Student: The target is polyneuridine-aldehyde esterase, or possibly one domain of it. The binder is a 94-residue minibinder.

Target sequence: MLDRTLATTPAITLMPSSLSANAGLALLSALSIFAASPATAAPVQGLPTIVLVHGAFADGSSWSGVIGALQHQGYRVTAVQNPLTSLADDVAATRRVLERQRGDVLLVGHSWGGAVVTESGNADNVKGIVYLSALVPDAGESVGTLLARLKAPMEGLQPDAHGLVWLDDAAAYQHVMAADVPLAKVRQLAAVQQPMTAAAFDDTVTQAAWHRKPTWYLITDHDNALRPDVRRAIAKQIGATSTSIASSHLSLVAQPAKVAEFIAHAARSIGTPSQ

Starting binder: SLYDAYFALEDLEAVDEIIEALKESLKEELGDDFDYDLLERFAEDEERKKKLAEWLRDFLSGLIYFAPDDEEAYEYVEEKGEEFIEFLEEYGAQ

This is the structural model for those sequences.
């Protein structure tokens, strides 16, 4: 009587004794052997501070998982809080953060943050740039002209009366930005979003740091905000060390540990061991 | 923490430790319903160990994401438990 007919009404969230639930518990139990203490890795010396730059429709909180993973490895990490009002304003805000750092910096830009770090990455203490599914103009280009050149113009953006673009609908936000993130979490992301000033997409980069600094590019394979082939073209044009991840546009939210690993790999590549 | 486990699995010696832990935890939870020779095939082959490490790191990545919500974390772990057995059978049987 109580067998398979209850499977159609999952009203109770008890831990069932099914084979799949028991195997999942076994996984957790086995993996707990690593929870007792952090590995006593040799102190990491000569590594850069990591500065994180969010894109449109986000704020610094989108980095929370990546920050946790990097701090656990002993990195100093700082995320900007950029206004998204113009390229110049975001570059100025990012430069103020860079000026506070006492050593080499690895600068990381997500999405629109790619344009910001391309300009601000010319700072002398920036020793490398990581791009996460990012928009990367050349000198004399804007994001708008970059995307037109790559035959991928932005779609369906309608500014409000103040020139601001919002992703207000959580399901639309999820589809575009975070298709692999549960809707409940997406509602939180949408609630804290910084809207994007539409006119900022027309602002031009004056000096593109990727001509003189080593670069890494993480390509998101399931990204509805920008086609993967467009990002592959960008990664190739700038000569970045690149790989892909099976993620939506918000890889830093969906797979923070993998994104942190990519960033840390870049950080180690530019780190200077003690001489 | 879950980050500790994620980064520990970059080292194949840590993978040897997890295989031994899995033998014990799977025995406790599944009893005779699992073919434990599959785990020995992973312990004996570096390419299988690399695949296991990749799978476990992907699992941990998702768990880190879902862990703040107990119900979502539970549903994720249950789903991945079935996938884990399928993974072991697919790559351990070859």
């Amino acid at each position: 009587m109580l067998d398979r007919t209850l499977a159609t009404t999952p009203a109770i969230t008890l831990m069932p004794s099914s084979l799949s639930a028991n195997a999942g518990l076994a996984l957790l139990s086995a993996l707990s052997i690593f929870a007792a203490s952090p590995a006593t890795a040799a102190p990491v010396q000569g590594l850069p501070t990591i500065v994180l730059v969010h894109g449109a429709f986000a704020d610094g909180s989108s980095w929370s998982g990546v920050i946790g993973a990097l701090q656990h490895q002993g990195y100093r990490v700082t995320a900007v809080q950029n206004p998204l009002t113009s390229l110049a304003d975001d570059v100025a805000a990012t430069r103020r953060v860079l000026e506070r750092q006492r050593g080499d910096v690895l600068l990381v830009g997500h999405s629109w943050g790619g344009a910001v770090v391309t300009e601000s990455g010319n700072a002398d203490n920036v020793k490398g740039i990581v791009y996460l599914s990012a928009l990367v103009p050349d000198a004399g280009e804007s994001v708008g002209t970059l995307l037109a050149r790559l035959k991928a113009p932005m779609e369906g953006l309608q500014p409000d009366a103040h020139g601001l673009v919002w992703l207000d609908d959580a399901a639309a936000y999820q589809h575009v930005m975070a298709a692999d993130v549960p809707l409940a979490k997406v509602r939180q992301l949408a609630a804290v979003q910084q809207p994007m000033t539409a006119a900022a997409f027309d602002d031009t980069v004056t000096q593109a740091a990727w001509h003189r600094k080593p670069t890494w590019y993480l390509i998101t394979d399931h990204d509805n905000a920008l086609r993967p082939d467009v990002r592959r073209a960008i990664a190739k044009q700038i000569g970045a060390t690149s790989t892909s991840i099976a993620s939506s546009h918000l890889s830093l939210v969906a797979q923070p540990a993998k994104v942190a690993e990519f960033i840390a790999h870049a950080a180690r590549s530019i780190g200077t061991p003690s001489q | 923490s879950l980050y500790d486990a994620y980064f520990a699995l970059e080292d194949l010696e840590a993978v040897d430790e997890i295989i031994e832990a899995l033998k014990e935890s799977l025995k406790e939870e599944l009893g005779d319903d699992f073919d434990y020779d599959l785990l020995e095939r992973f312990a004996e082959d570096e390419e299988r160990k690399k695949k296991l490490a990749e799978w476990l790191r992907d699992f941990l990545s998702g768990l880190i994401y879902f862990a703040p919500d107990d119900e979502e974390a539970y549903e994720y772990v249950e789903e991945k438990g079935e996938e884990f057995i399928e993974f072991l059978e697919e790559y351990g049987a070859q």

Where is the site?

Tutor: It spans a largely hydrophobic stretch of the target from Leu19 to Ala39, with patches around His72, Pro182 and Ala257. The starting binder has no reliable placement there. All structures and outcomes here are computed by a model, so they are plausible but untested.

Student: What happens when binder Glu10 goes to Lys and Ser61 to Glu?

Tutor: This mutant comes out ahead in the prediction and becomes the parent, the design that further swaps build on. Glu61 rests against target Gln255, Pro256 and Ala257 and hydrogen-bonds to the backbone of Ala257 and Lys258. A carboxylate suits exposed backbone NH groups, so it may be the anchor. Lys10 sits near the like-charged target Arg268, though neither swap is tested alone.

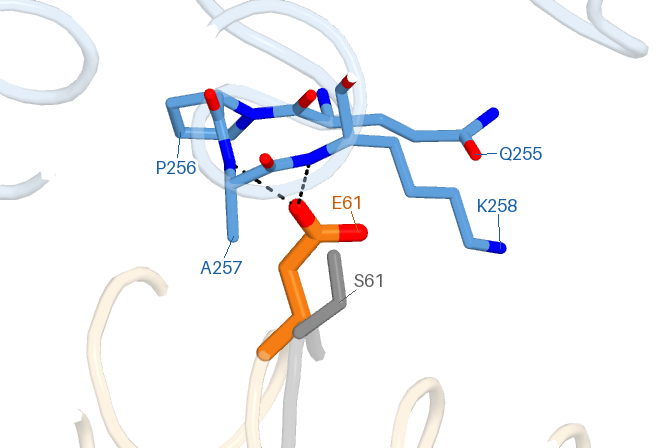
Ser61 to Glu beside target Gln255 to Lys258, with the old side chain gray, the new one orange and target residues blue. Here and below, any dashes link polar atoms that lie close in one sampled model; the description keeps to bonds found in a majority of the models.

Student: And Ile18 to Val with Val77 to Ala?

Tutor: The pair comes out ahead and is kept. Position 18 trades target Ala30 and Ile33 for Phe34 while holding Leu31. Position 77 leaves target Gly24 but retains Leu28. Smaller side chains may let the helices settle differently, as binder Ala5 also reaches target Ala35.

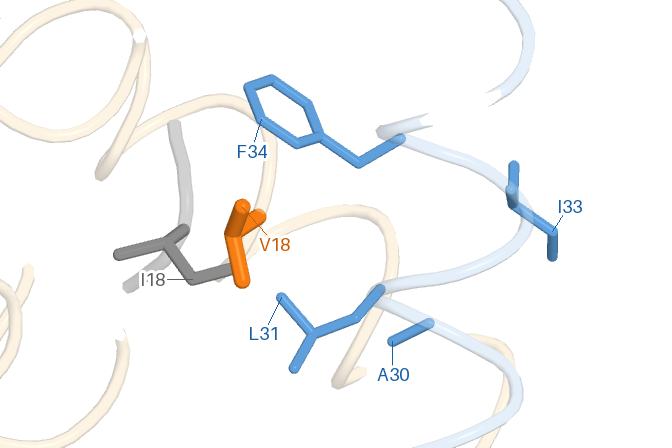
Ile18 to Val near target Ala30, Leu31, Ile33 and Phe34.

Student: What about Ala14 to Val, Asp33 to Val and Phe66 to Ile?

Tutor: That falls far behind, and the parent stays. The model can no longer place the binder reliably. In the parent, Ala14 meets target Phe34, Asp33 grazes Leu19 and Phe66 lies on Pro182. Crowding at 14 or losing the ring at 66 could be responsible.

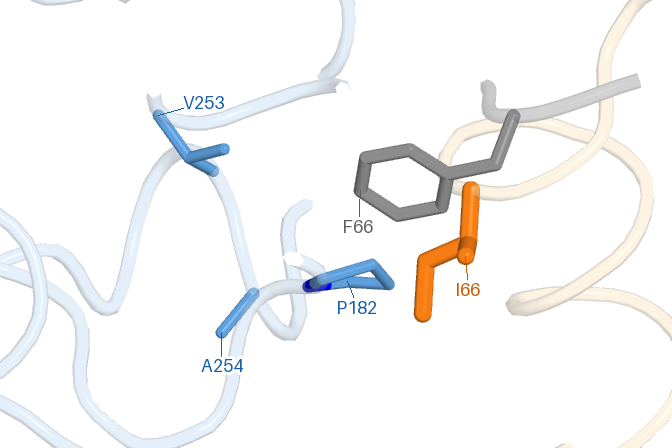
Phe66 to Ile near target Pro182, Val253 and Ala254.

Student: Suppose Glu61 goes to Asp and Tyr65 to Phe?

Tutor: The prediction puts it behind the parent. Asp61 keeps the backbone hydrogen bonds but loses the salt bridge to target Lys258, perhaps through shorter reach. Without a hydroxyl, position 65 gives up its bond to target Gly65's backbone and shifts toward Lys185 and Val253.

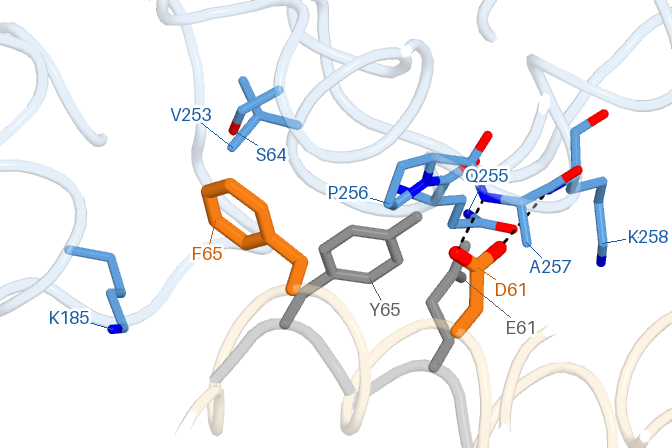
Glu61 to Asp and Tyr65 to Phe, with target Lys185, Val253 and Gln255 to Lys258.

Student: And Tyr65 to Glu with Phe66 to Val?

Tutor: Far behind, so neither is kept. The rings covered target Gly65, Pro256, Ala257 and Pro182, whereas neither replacement makes lasting contact. A charge and a short branch probably cover these nonpolar surfaces poorly.

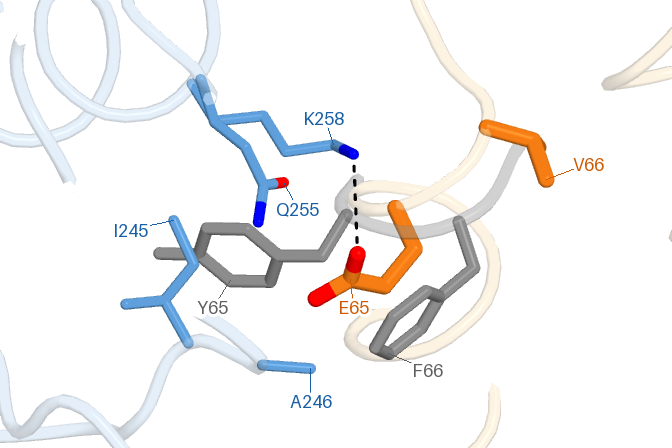
Tyr65 to Glu and Phe66 to Val, with the old binder laid onto the new pose, near target Ile245, Ala246, Gln255 and Lys258.

Student: How do Asp4 to Ala, Ala53 to Gly, Tyr65 to Met and Phe66 to Tyr fare?

Tutor: Together they come out ahead, giving a new parent. Met65 moves from the tyrosine's patch to target Val181 and Pro182, where a flexible nonpolar chain plausibly fits well. Tyr66 keeps a ring on Pro182. Position 4 loses its hydrogen bond to target His72, which binder Phe7 now touches. Position 53 stays off the interface.

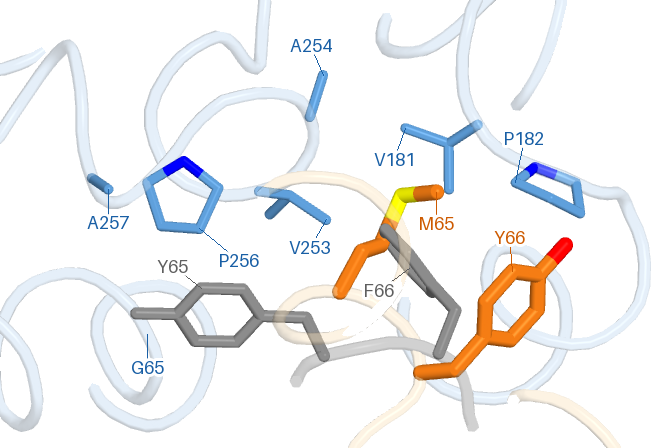
Tyr65 to Met and Phe66 to Tyr, with target Gly65, Val181, Pro182 and Pro256.

Student: What do Glu29 to Thr and Ile64 to Leu do?

Tutor: They leave the mutant far behind and are dropped. Glu29 lay along target Asn22, Leu25 and Ala26, while the shorter Thr only skims Asn22 and Ala26. Position 64 loses its faint touch on target Pro256 and Ala257. The whole binder shifts, pulling its Phe7 from target Ala69 and His72, so the damage may be indirect.

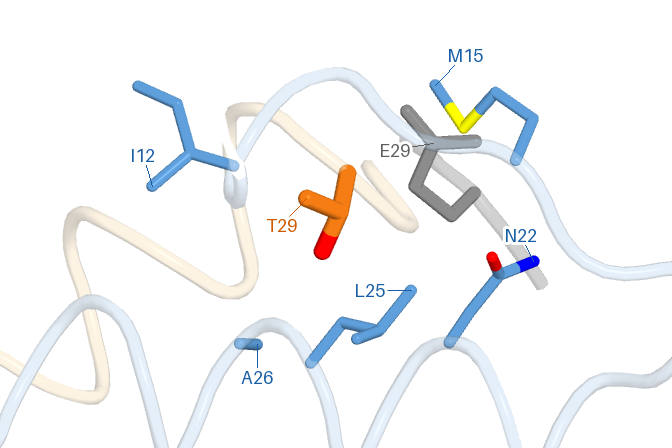
Glu29 to Thr near target Asn22, Leu25 and Ala26.

Student: And Ser25 to Phe with Arg57 to Gly?

Tutor: This one comes out behind. Phe25 spreads over target Ala26, Ser29 and Ala30 but cannot make serine's hydrogen bond to Ala26's backbone. Gly57 forfeits a salt bridge to target Glu261 and may loosen its helix. The extra packing apparently fails to compensate.

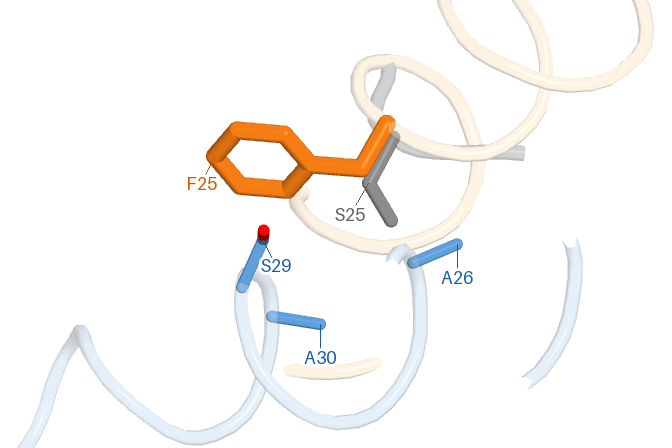
Ser25 to Phe beside target Ala26, Ser29 and Ala30.

Student: What if Glu61 and Phe84 both go to Lys?

Tutor: The mutant lands far behind, with no dependable placement. Lys61 cannot accept glutamate's backbone hydrogen bonds and would bring positive charge toward target Lys258. Lys84 replaces a ring that rested on target Leu27. Either could be costly.

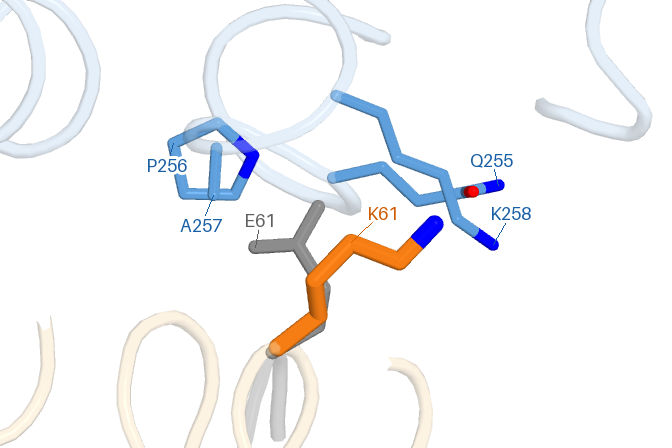
Glu61 to Lys, with the mutant laid onto the parent's pose, beside target Gln255 to Lys258.

Student: How about Leu2 to Pro, Glu17 to Lys and Glu72 to Leu?

Tutor: Ahead in the prediction, and all three carry forward. Glu72 only brushed target Ala184, but Leu72 settles against it, a sensible match for a methyl group. Position 2 remains out of contact, and 17 still just grazes target Ile33. Binder Tyr66 also gains target Lys185.

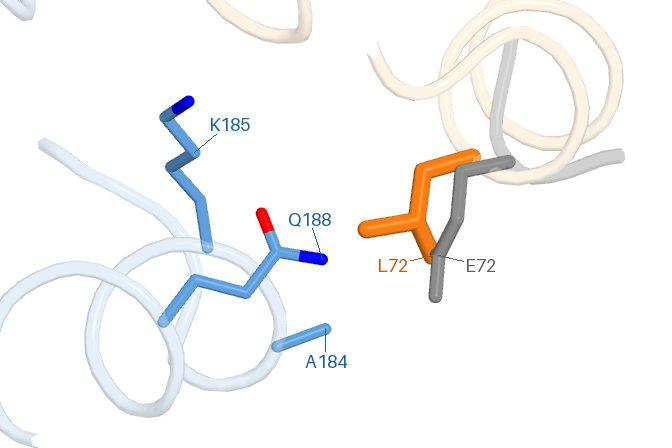
Glu72 to Leu near target Ala184, Lys185 and Gln188.

Student: And Ala4 to Asp, Ala5 to Val, Phe59 to Lys and Glu78 to Asp?

Tutor: These come out far behind. Asp4 regains its bond to target His72, and Val5 stays on Phe34. However, Lys59 abandons target Leu27, Leu28 and Leu31, the likeliest harm, since a charge suits that greasy cluster badly. Asp78 also loses a backbone hydrogen bond to target Ser20.

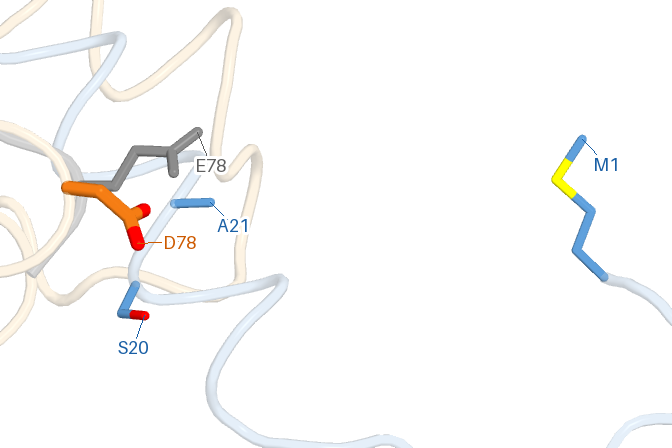
Glu78 to Asp near target Ser20 and Ala21.

Student: What of Lys27 to Arg, Tyr66 to Phe, Pro68 to Asp and Asp70 to Pro?

Tutor: The mutant comes out ahead and takes over as parent. Phe66 meets target Pro182 and Lys185 just as Tyr did, so the hydroxyl seems dispensable. The other three make no lasting target contact, before or after. Binder Met65 gains Lys185, but hydrogen bonds to target Lys185 and Gln188 disappear. The contacts don't explain the gain.

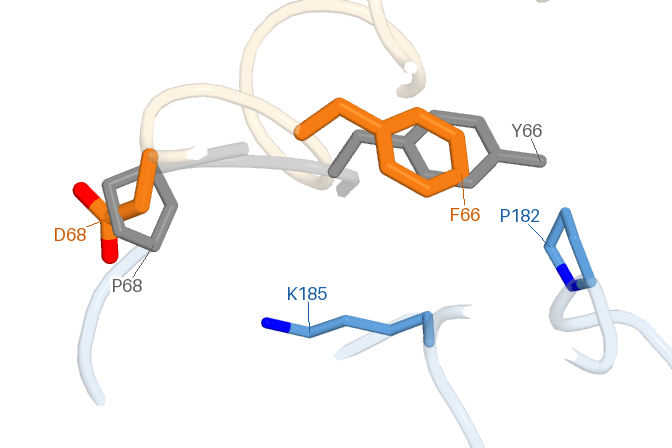
Tyr66 to Phe and Pro68 to Asp, with target Pro182 and Lys185.

Student: And Glu29 to Lys with Tyr74 to Trp?

Tutor: They come out about level, so the parent stands. Position 29 still touches target Asn22 and Ala26, and 74 still covers Leu25 and Leu28. Charge seems to matter little at 29, and either ring appears to serve at 74.

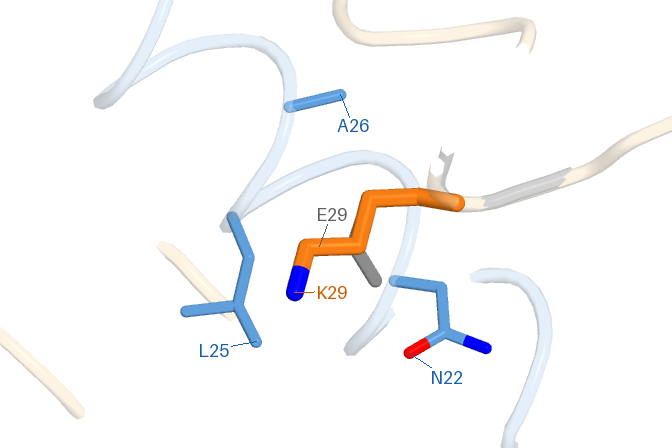
Glu29 to Lys near target Asn22, Leu25 and Ala26.

Student: What happens with Ala21 to Leu, Glu29 to Leu, Glu61 to Ser and Glu78 to Asp?

Tutor: The prediction places that far behind. The leucines add contacts, 21 with target Ile33 and Phe34, and 29 with Leu25. But Ser61 loses the backbone bonds to target Ala257 and Lys258, and Asp78 again loses the bond to Ser20. Those polar anchors may outweigh added packing.

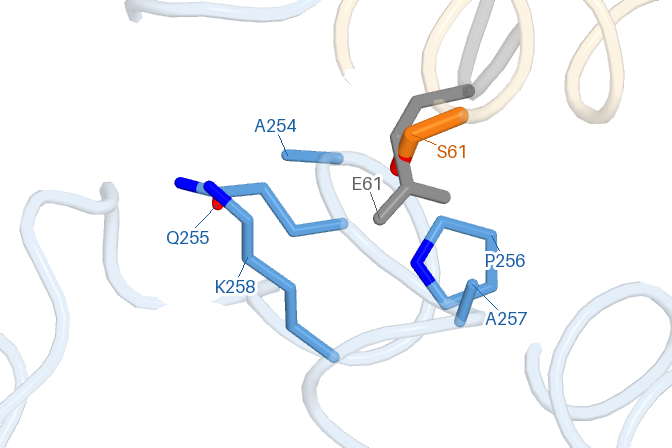
Glu61 to Ser beside target Ala254 to Lys258.

Student: And Tyr3 to His with Glu82 to Tyr?

Tutor: Behind the parent. His3 keeps target Gly68, Ala69 and His72 and adds a hydrogen bond to Ala69's backbone. Tyr82 holds target Ser20 and adds Met15. Binder Glu79 loses its backbone bond to Ser20, but the contacts offer no clear cause.

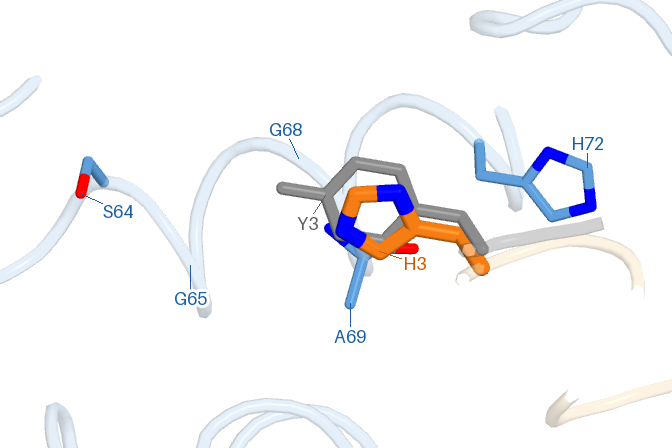
Tyr3 to His near target Gly68, Ala69 and His72.

Student: How do Phe7 to Tyr, Asp58 to Ser, Phe59 to Ile and Glu82 to Asp turn out?

Tutor: They come out behind and are dropped. Tyr7 gains a hydrogen bond to target Gln73 but leaves Ala69 and Glu261. Ser58 loses the salt bridge to target Lys258, and Ile59 merely grazes Leu27, where Phe covered the leucine cluster. Asp82 adds a bond to target Ser20, evidently too little to offset the losses.

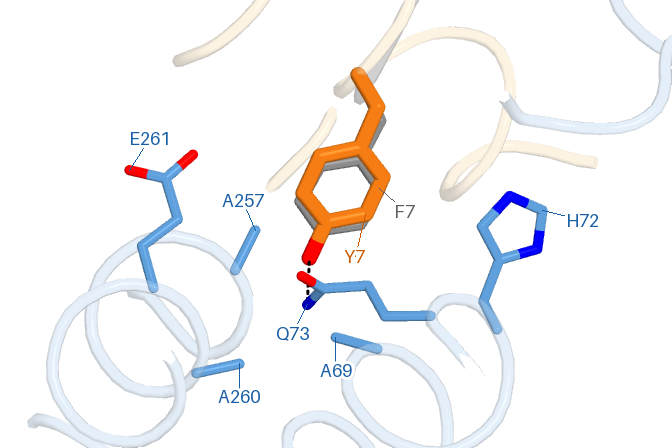
Phe7 to Tyr near target Ala69, His72, Gln73 and Glu261.

Student: Which design is best overall?

Tutor: The parent that gained Arg27, Phe66, Asp68 and Pro70. It comes out far ahead of the start, with a confidently predicted interface.

Final binder: SPYAAYFALKDLEAVDKVIEALKESLREELGDDFDYDLLERFAEDEERKKKLGEWLRDFLEGLIMFADDPELAYEYAEEKGEEFIEFLEEYGAQ

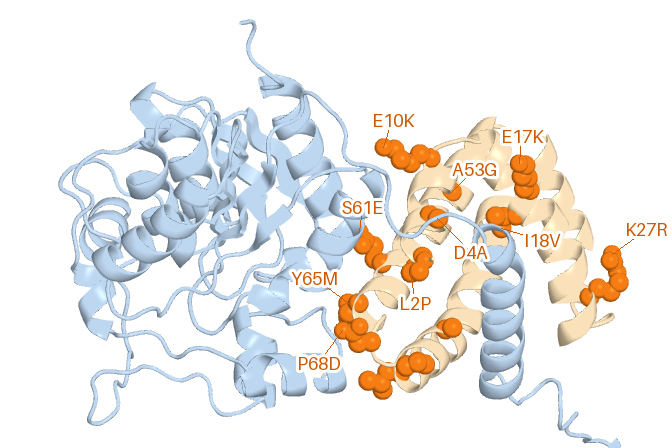
The final complex, with the target pale blue, the binder pale orange and side chains that differ from the start as orange spheres.

Student: What does this target want from a binder?

Tutor: The swaps came in groups, so individual roles are inferred. The predictions favor Glu61 against the backbone of target Ala257 and Lys258, with binder Asp58 pairing with Lys258 and Lys10 with target Glu261. They favor nonpolar cover on the target's Leu25 to Phe34 helix, from binder Phe59, Phe84, a ring at 74 and compact Ala14, Val18 and Ala77. Binder Met65, an aromatic at 66 and Leu72 suit the patch from target Pro182 to Lys185, while Tyr3 and Phe7 cover target Ala69 and His72.

They disfavor mutants that shorten Glu61 or reverse its charge, shorten Glu78, put charges at 59, 65 or 84, or replace the rings at 59 and 66 with branched side chains.